Student: What chemical problem does this site on a Eubacteriales helicase pose for a nanobody?

Tutor: It mixes greasy and charged groups. Its strands carry leucine and tyrosine among arginines and a glutamate, and a neighbouring helix is largely nonpolar. A binder has to cover the nonpolar parts while accommodating the charges.

Student: The target sequence is: MRGIVIDPGAKPELYRLPDTLQELQRFMGGYAQRCPIDNKFAALFYLPQAGQSLPTRHYNGRWFYGRLCLVGWRNARMTDLPMPLAEELLQKFTPVEVTP

The starting nanobody is: DVQLVESGGGLVQAGGSLGLSCAASGTIGNLLEVGWYRQAPGKQREMVATSKSDGTIKYADSAKGRFTISRDNAKNTVYLQMNSLKPEDTAVYYCNYDFEIGPNRERMYWGQGTQVTVSS

How do they meet?

Tutor: The structures and binding effects here all come from computation, not experiment. Numbering runs sequentially along each chain, with no antibody scheme. The binder's CDR3 loop runs along the target's E13, L14, Y15 and R16, making backbone hydrogen bonds. Binder framework residues Y37 and W110 rest against target helix residues M83 and P84. Each variant is compared with the parent sequence, meaning the best design so far.

Student: What does R105H, in CDR3, do?

Tutor: It is predicted to bind far worse. The binder's R105 forms a salt bridge with the target's E13 and lies against Y15, whereas the histidine variant has no reliable bound pose. Histidine is shorter and mostly uncharged, so it probably cannot replace that ion pair.

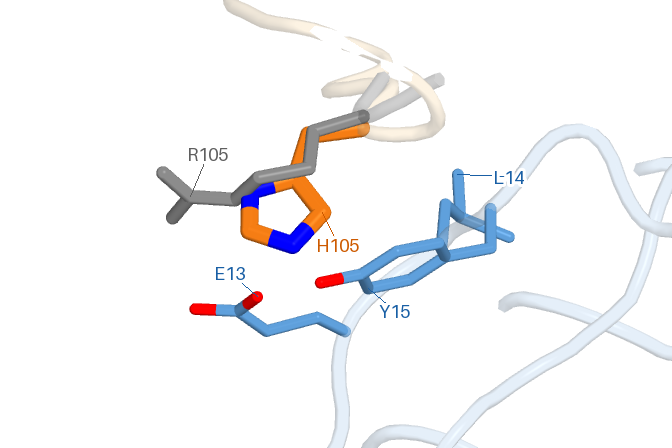
R105H overlaid on the parent's pose near target E13, L14 and Y15, with the old side chain gray, the new one orange and target residues blue. In every panel, a dashed line is a polar contact in that particular model; the text counts only contacts that most of the models share.

Student: And L32I, in CDR1?

Tutor: Predicted binding is about the same. The binder's leucine packs against the target's R16, while isoleucine only grazes it. That close contact seems dispensable, at least with a side chain of equal size. The parent sequence stays.

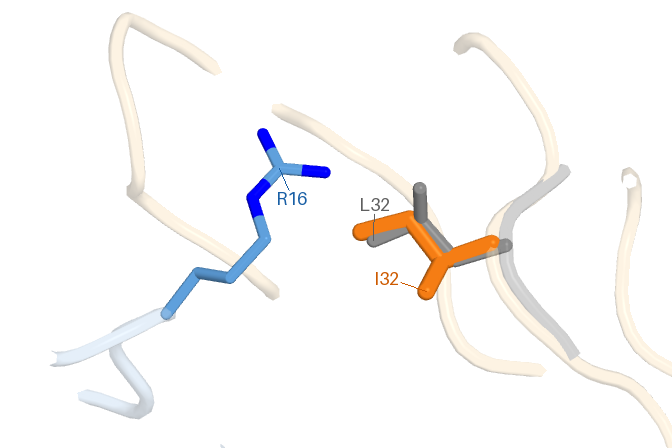
L32I beside target R16.

Student: How about K52E, in CDR2?

Tutor: The prediction is much worse binding. K52 has no persistent contact with the target, yet the variant cannot be placed with confidence, so direct contacts don't explain this. The target's D80 lies nearby, and turning a positive charge negative might create repulsion.

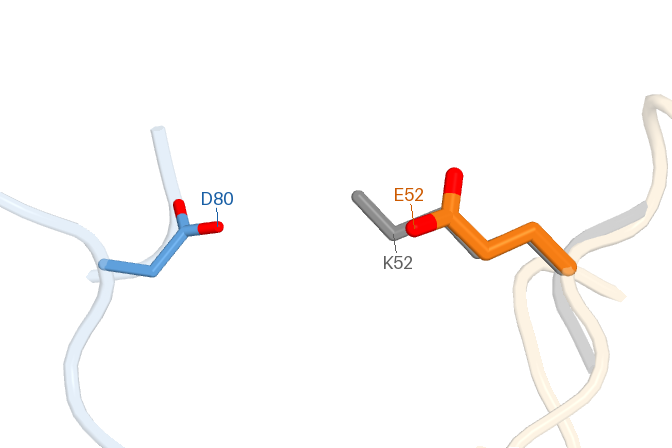
K52E overlaid on the parent's pose, with target D80.

Student: What happens with M108V, in CDR3?

Tutor: This variant is expected to bind far worse. The binder's M108 spans the target's strand and helix, touching L14, M83, A86 and E87. With valine, no dependable pose emerges. Its short side chain, branched next to the backbone, may leave that space poorly filled.

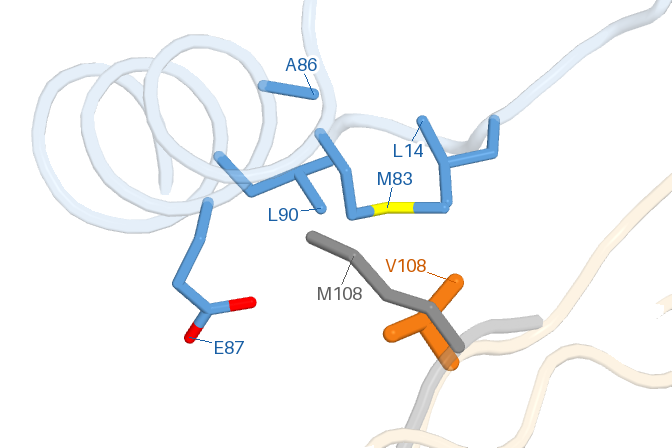
M108V among target L14, M83, A86, E87 and L90.

Student: What about N96T, at the base of CDR3?

Tutor: It is predicted to bind worse. Both side chains touch the target's M83, but contacts shift elsewhere. Binder K52 and D98 gain salt bridges to target D80 and R2, and binder N104 meets Y15. Meanwhile binder R45 leaves P84, and binder E106 loses its salt bridge to R16. New ion pairs evidently need not add up to a better interface.

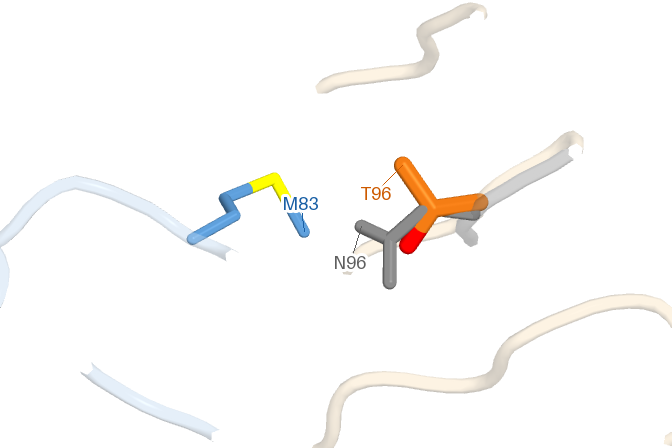
N96T next to target M83.

Student: How does P103T, in the same loop, fare?

Tutor: Worse binding is predicted. The binder's proline only brushes the target's Y15 and R16, and threonine brushes Y15 alone. Such faint contacts explain little. Proline restricts the backbone, so it may help hold CDR3 in a shape that suits the strand.

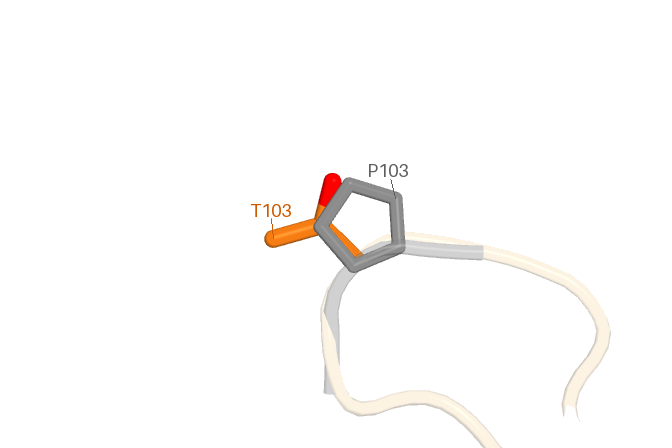
P103T, with no target residue close enough to draw.

Student: And the mutation R105Y?

Tutor: Binding is computed to be far worse. Arginine's contacts with the target's E13 and Y15 give way to an uncertain pose. Tyrosine could in principle stack on Y15, but it offers E13 no positive charge. Together with histidine, this suggests that a ring cannot substitute for arginine's charge and reach.

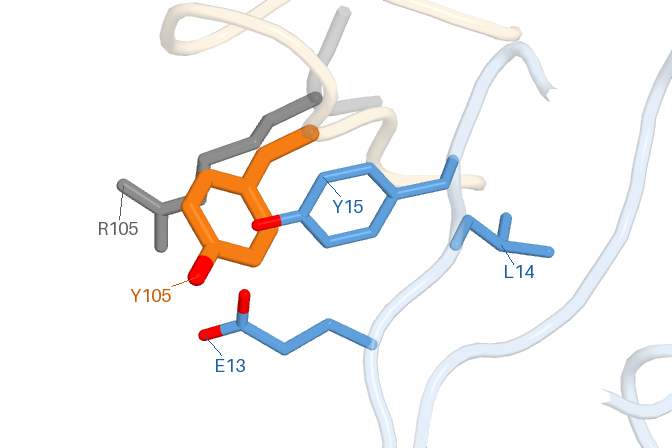
R105Y overlaid on the parent's pose near target E13, L14 and Y15.

Student: What does L32A do?

Tutor: It is predicted to bind much worse. Leucine lies against the target's R16, and the alanine variant has no trustworthy pose. Since isoleucine is tolerated while hardly touching R16, the likelier need is nonpolar bulk, perhaps to support the binder's own loops.

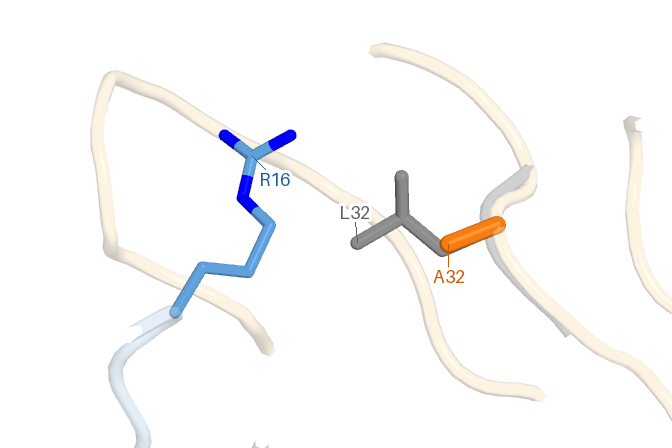
L32A overlaid on the parent's pose beside target R16.

Student: How about D98L, in CDR3?

Tutor: This one is predicted to bind better. Aspartate and leucine both sit against the target's M83, but a nonpolar side chain plausibly suits methionine better than a carboxylate, which is costly to strip of water. Elsewhere, binder R107 gains a salt bridge to E13, while binder E33 and E106 lose theirs to R2 and R16. D98L joins the parent sequence.

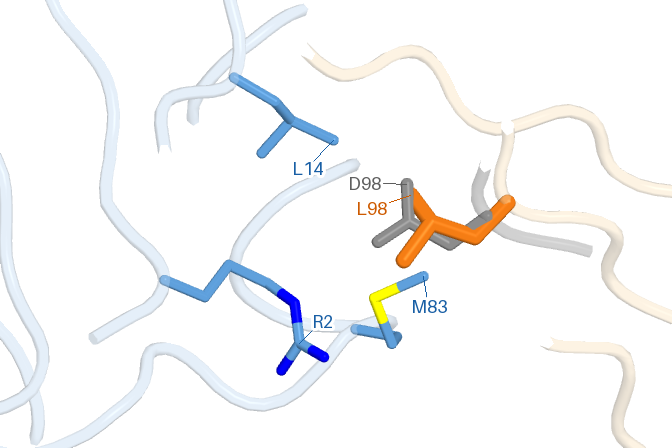
D98L with target R2, L14 and M83.

Student: What does M108F do on that background?

Tutor: Predicted binding gets worse. Phenylalanine keeps the target's L14, M83 and E87, loses A86 and reaches L90. The salt bridge from binder E33 to R2 returns, and the one from binder R107 to E13 goes. The rigid ring may fit between strand and helix less comfortably than flexible methionine.

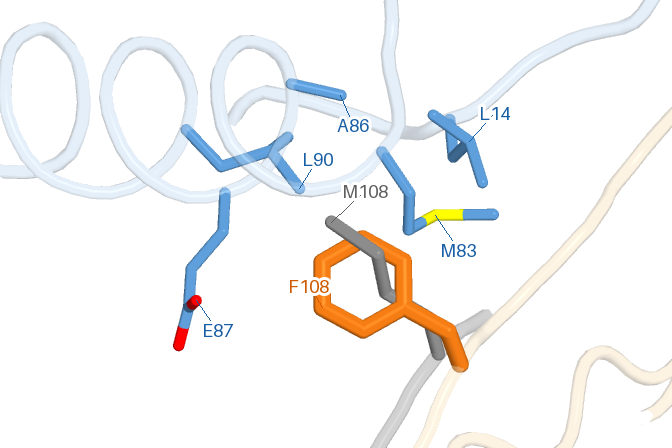
M108F among target L14, M83, A86, E87 and L90.

Student: And E106L, also in CDR3?

Tutor: The variant is expected to bind better. In the parent sequence, E106 touches the target's L14 and shares a backbone hydrogen bond with it, but no longer pairs with R16. Leucine keeps both L14 interactions and adds packing on Y15 and R16, although binder R107 loses its bridge to E13. Trading an unpaired charge for nonpolar coverage of the strand probably helps. The parent sequence now carries D98L and E106L.

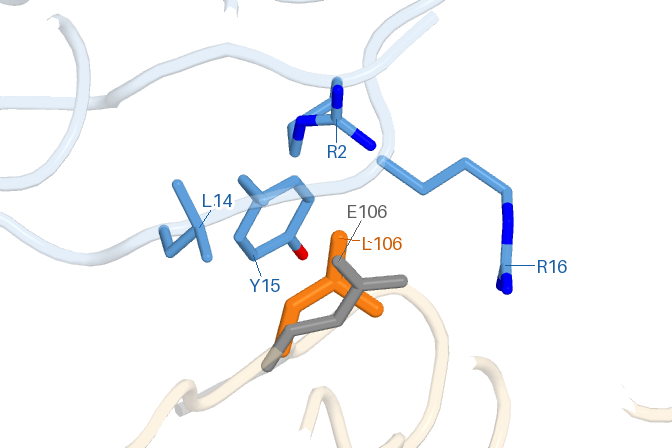
E106L with target R2, L14, Y15 and R16.

Student: What about its neighbour, with R107Y?

Tutor: Little changes in predicted binding. Arginine and tyrosine each make only glancing contact with the target's L14. Side chains alternate direction along an extended chain, so this one probably points away from the surface that binder residues 106 and 108 cover.

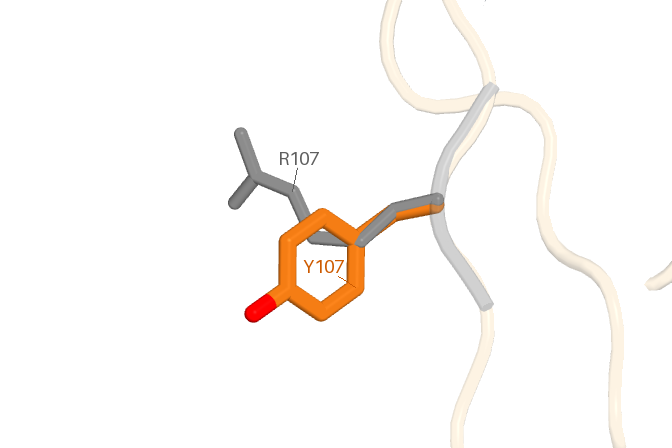
R107Y, with no target residue near enough to show.

Student: How does L106I compare?

Tutor: It is predicted to bind worse. Isoleucine retains the backbone hydrogen bond and the packing on the target's L14, Y15 and R16, and even adds R2. The contacts therefore don't account for the drop. Branching next to the backbone may make the fit more awkward.

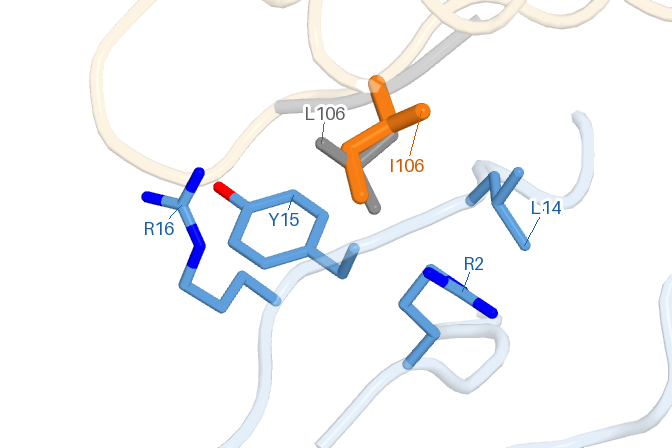
L106I with target R2, L14, Y15 and R16.

Student: What happens with N104A, in CDR3?

Tutor: Modelled binding is essentially unchanged. Like asparagine, alanine rests on the target's Y15 and R16 and forms a backbone hydrogen bond with R16. That bond needs no side-chain amide, which likely explains the tolerance. The parent sequence keeps N104.

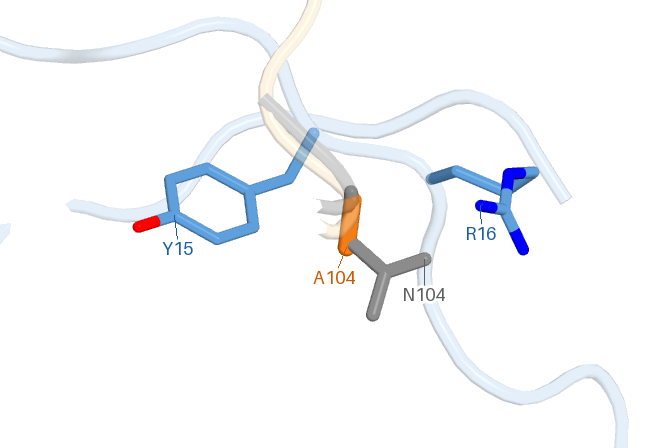
N104A beside target Y15 and R16.

Student: And R107L?

Tutor: It is predicted to bind about as well as the parent sequence. Arginine's faint touch on the target's L14 disappears, and leucine makes no lasting contact. Charged, aromatic and aliphatic residues all fare alike here, as expected for a peripheral position.

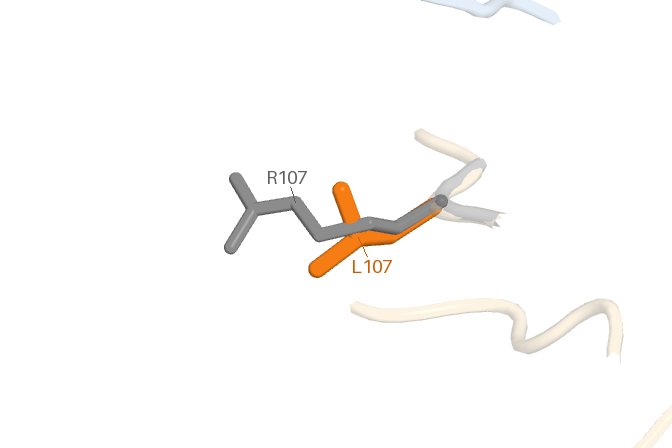
R107L, with no target residue within drawing range.

Student: What does I28L, in CDR1, do?

Tutor: The prediction shows no real difference. Neither side chain holds a contact with the target, and exchanging these similar residues presumably leaves the loop much as it is.

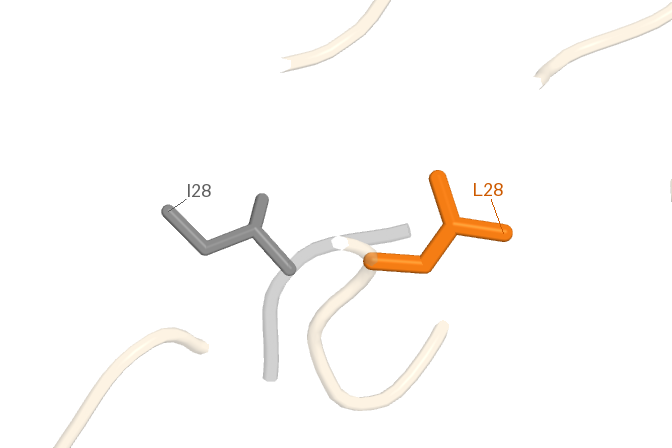
I28L, with no target residue close enough to include.

Student: How about M108L?

Tutor: Computed binding stays about level, so methionine is retained. Leucine packs only on the target's M83, giving up L14, A86 and E87. Phenylalanine touches more yet fares worse, so breadth of contact doesn't explain this position. A medium-sized nonpolar side chain without valine's early branch seems to be what fits.

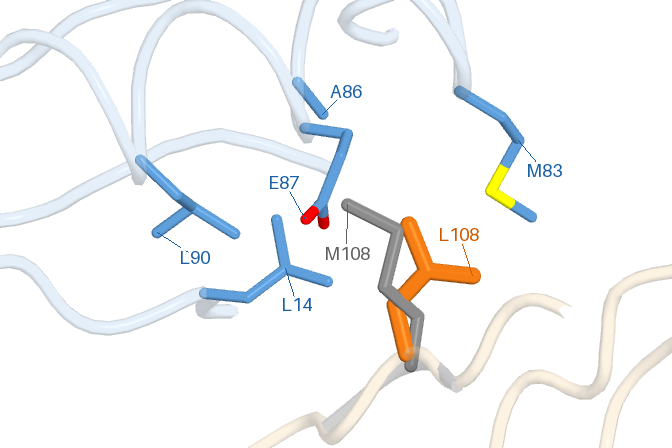
M108L with target L14, M83, A86, E87 and L90.

Student: Which design comes out best overall?

Tutor: The one carrying D98L and E106L, which is predicted to bind far better than the start, with a confidently modelled interface. Its sequence is: DVQLVESGGGLVQAGGSLGLSCAASGTIGNLLEVGWYRQAPGKQREMVATSKSDGTIKYADSAKGRFTISRDNAKNTVYLQMNSLKPEDTAVYYCNYLFEIGPNRLRMYWGQGTQVTVSS

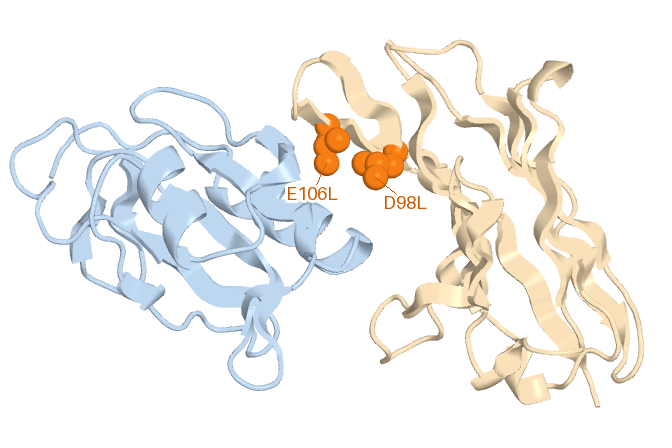
The final complex, with the target pale blue, the binder pale orange and the side chains that differ from the start as orange spheres.

Student: So what does this target want from a binder?

Tutor: The predictions favor a CDR3 that pairs its backbone with the target's L14 and R16, through binder positions 106 and 104. Along that strand they favor leucine at binder position 106 and arginine at 105, facing the target's E13. Binder E100 also pairs with R16, though no variant tests it.

At the helix, they favor nonpolar cover for the target's M83: leucine at binder position 98, and methionine or leucine at 108. The binder's Y37, R45 and W110, also untested, complete the packing around M83 and P84. Keeping the binder's N96, P103, K52 and a bulky aliphatic residue at 32 is favored too, while positions 28, 104 and 107 accept the substitutions tried.

The changes to avoid, by these predictions, are histidine or tyrosine at 105, valine or phenylalanine at 108, isoleucine at 106, threonine at 96 or 103, alanine at 32 and glutamate at 52. Overall, they favor well-shaped leucines in place of the acidic residues at 98 and 106, with the arginine facing E13 left intact.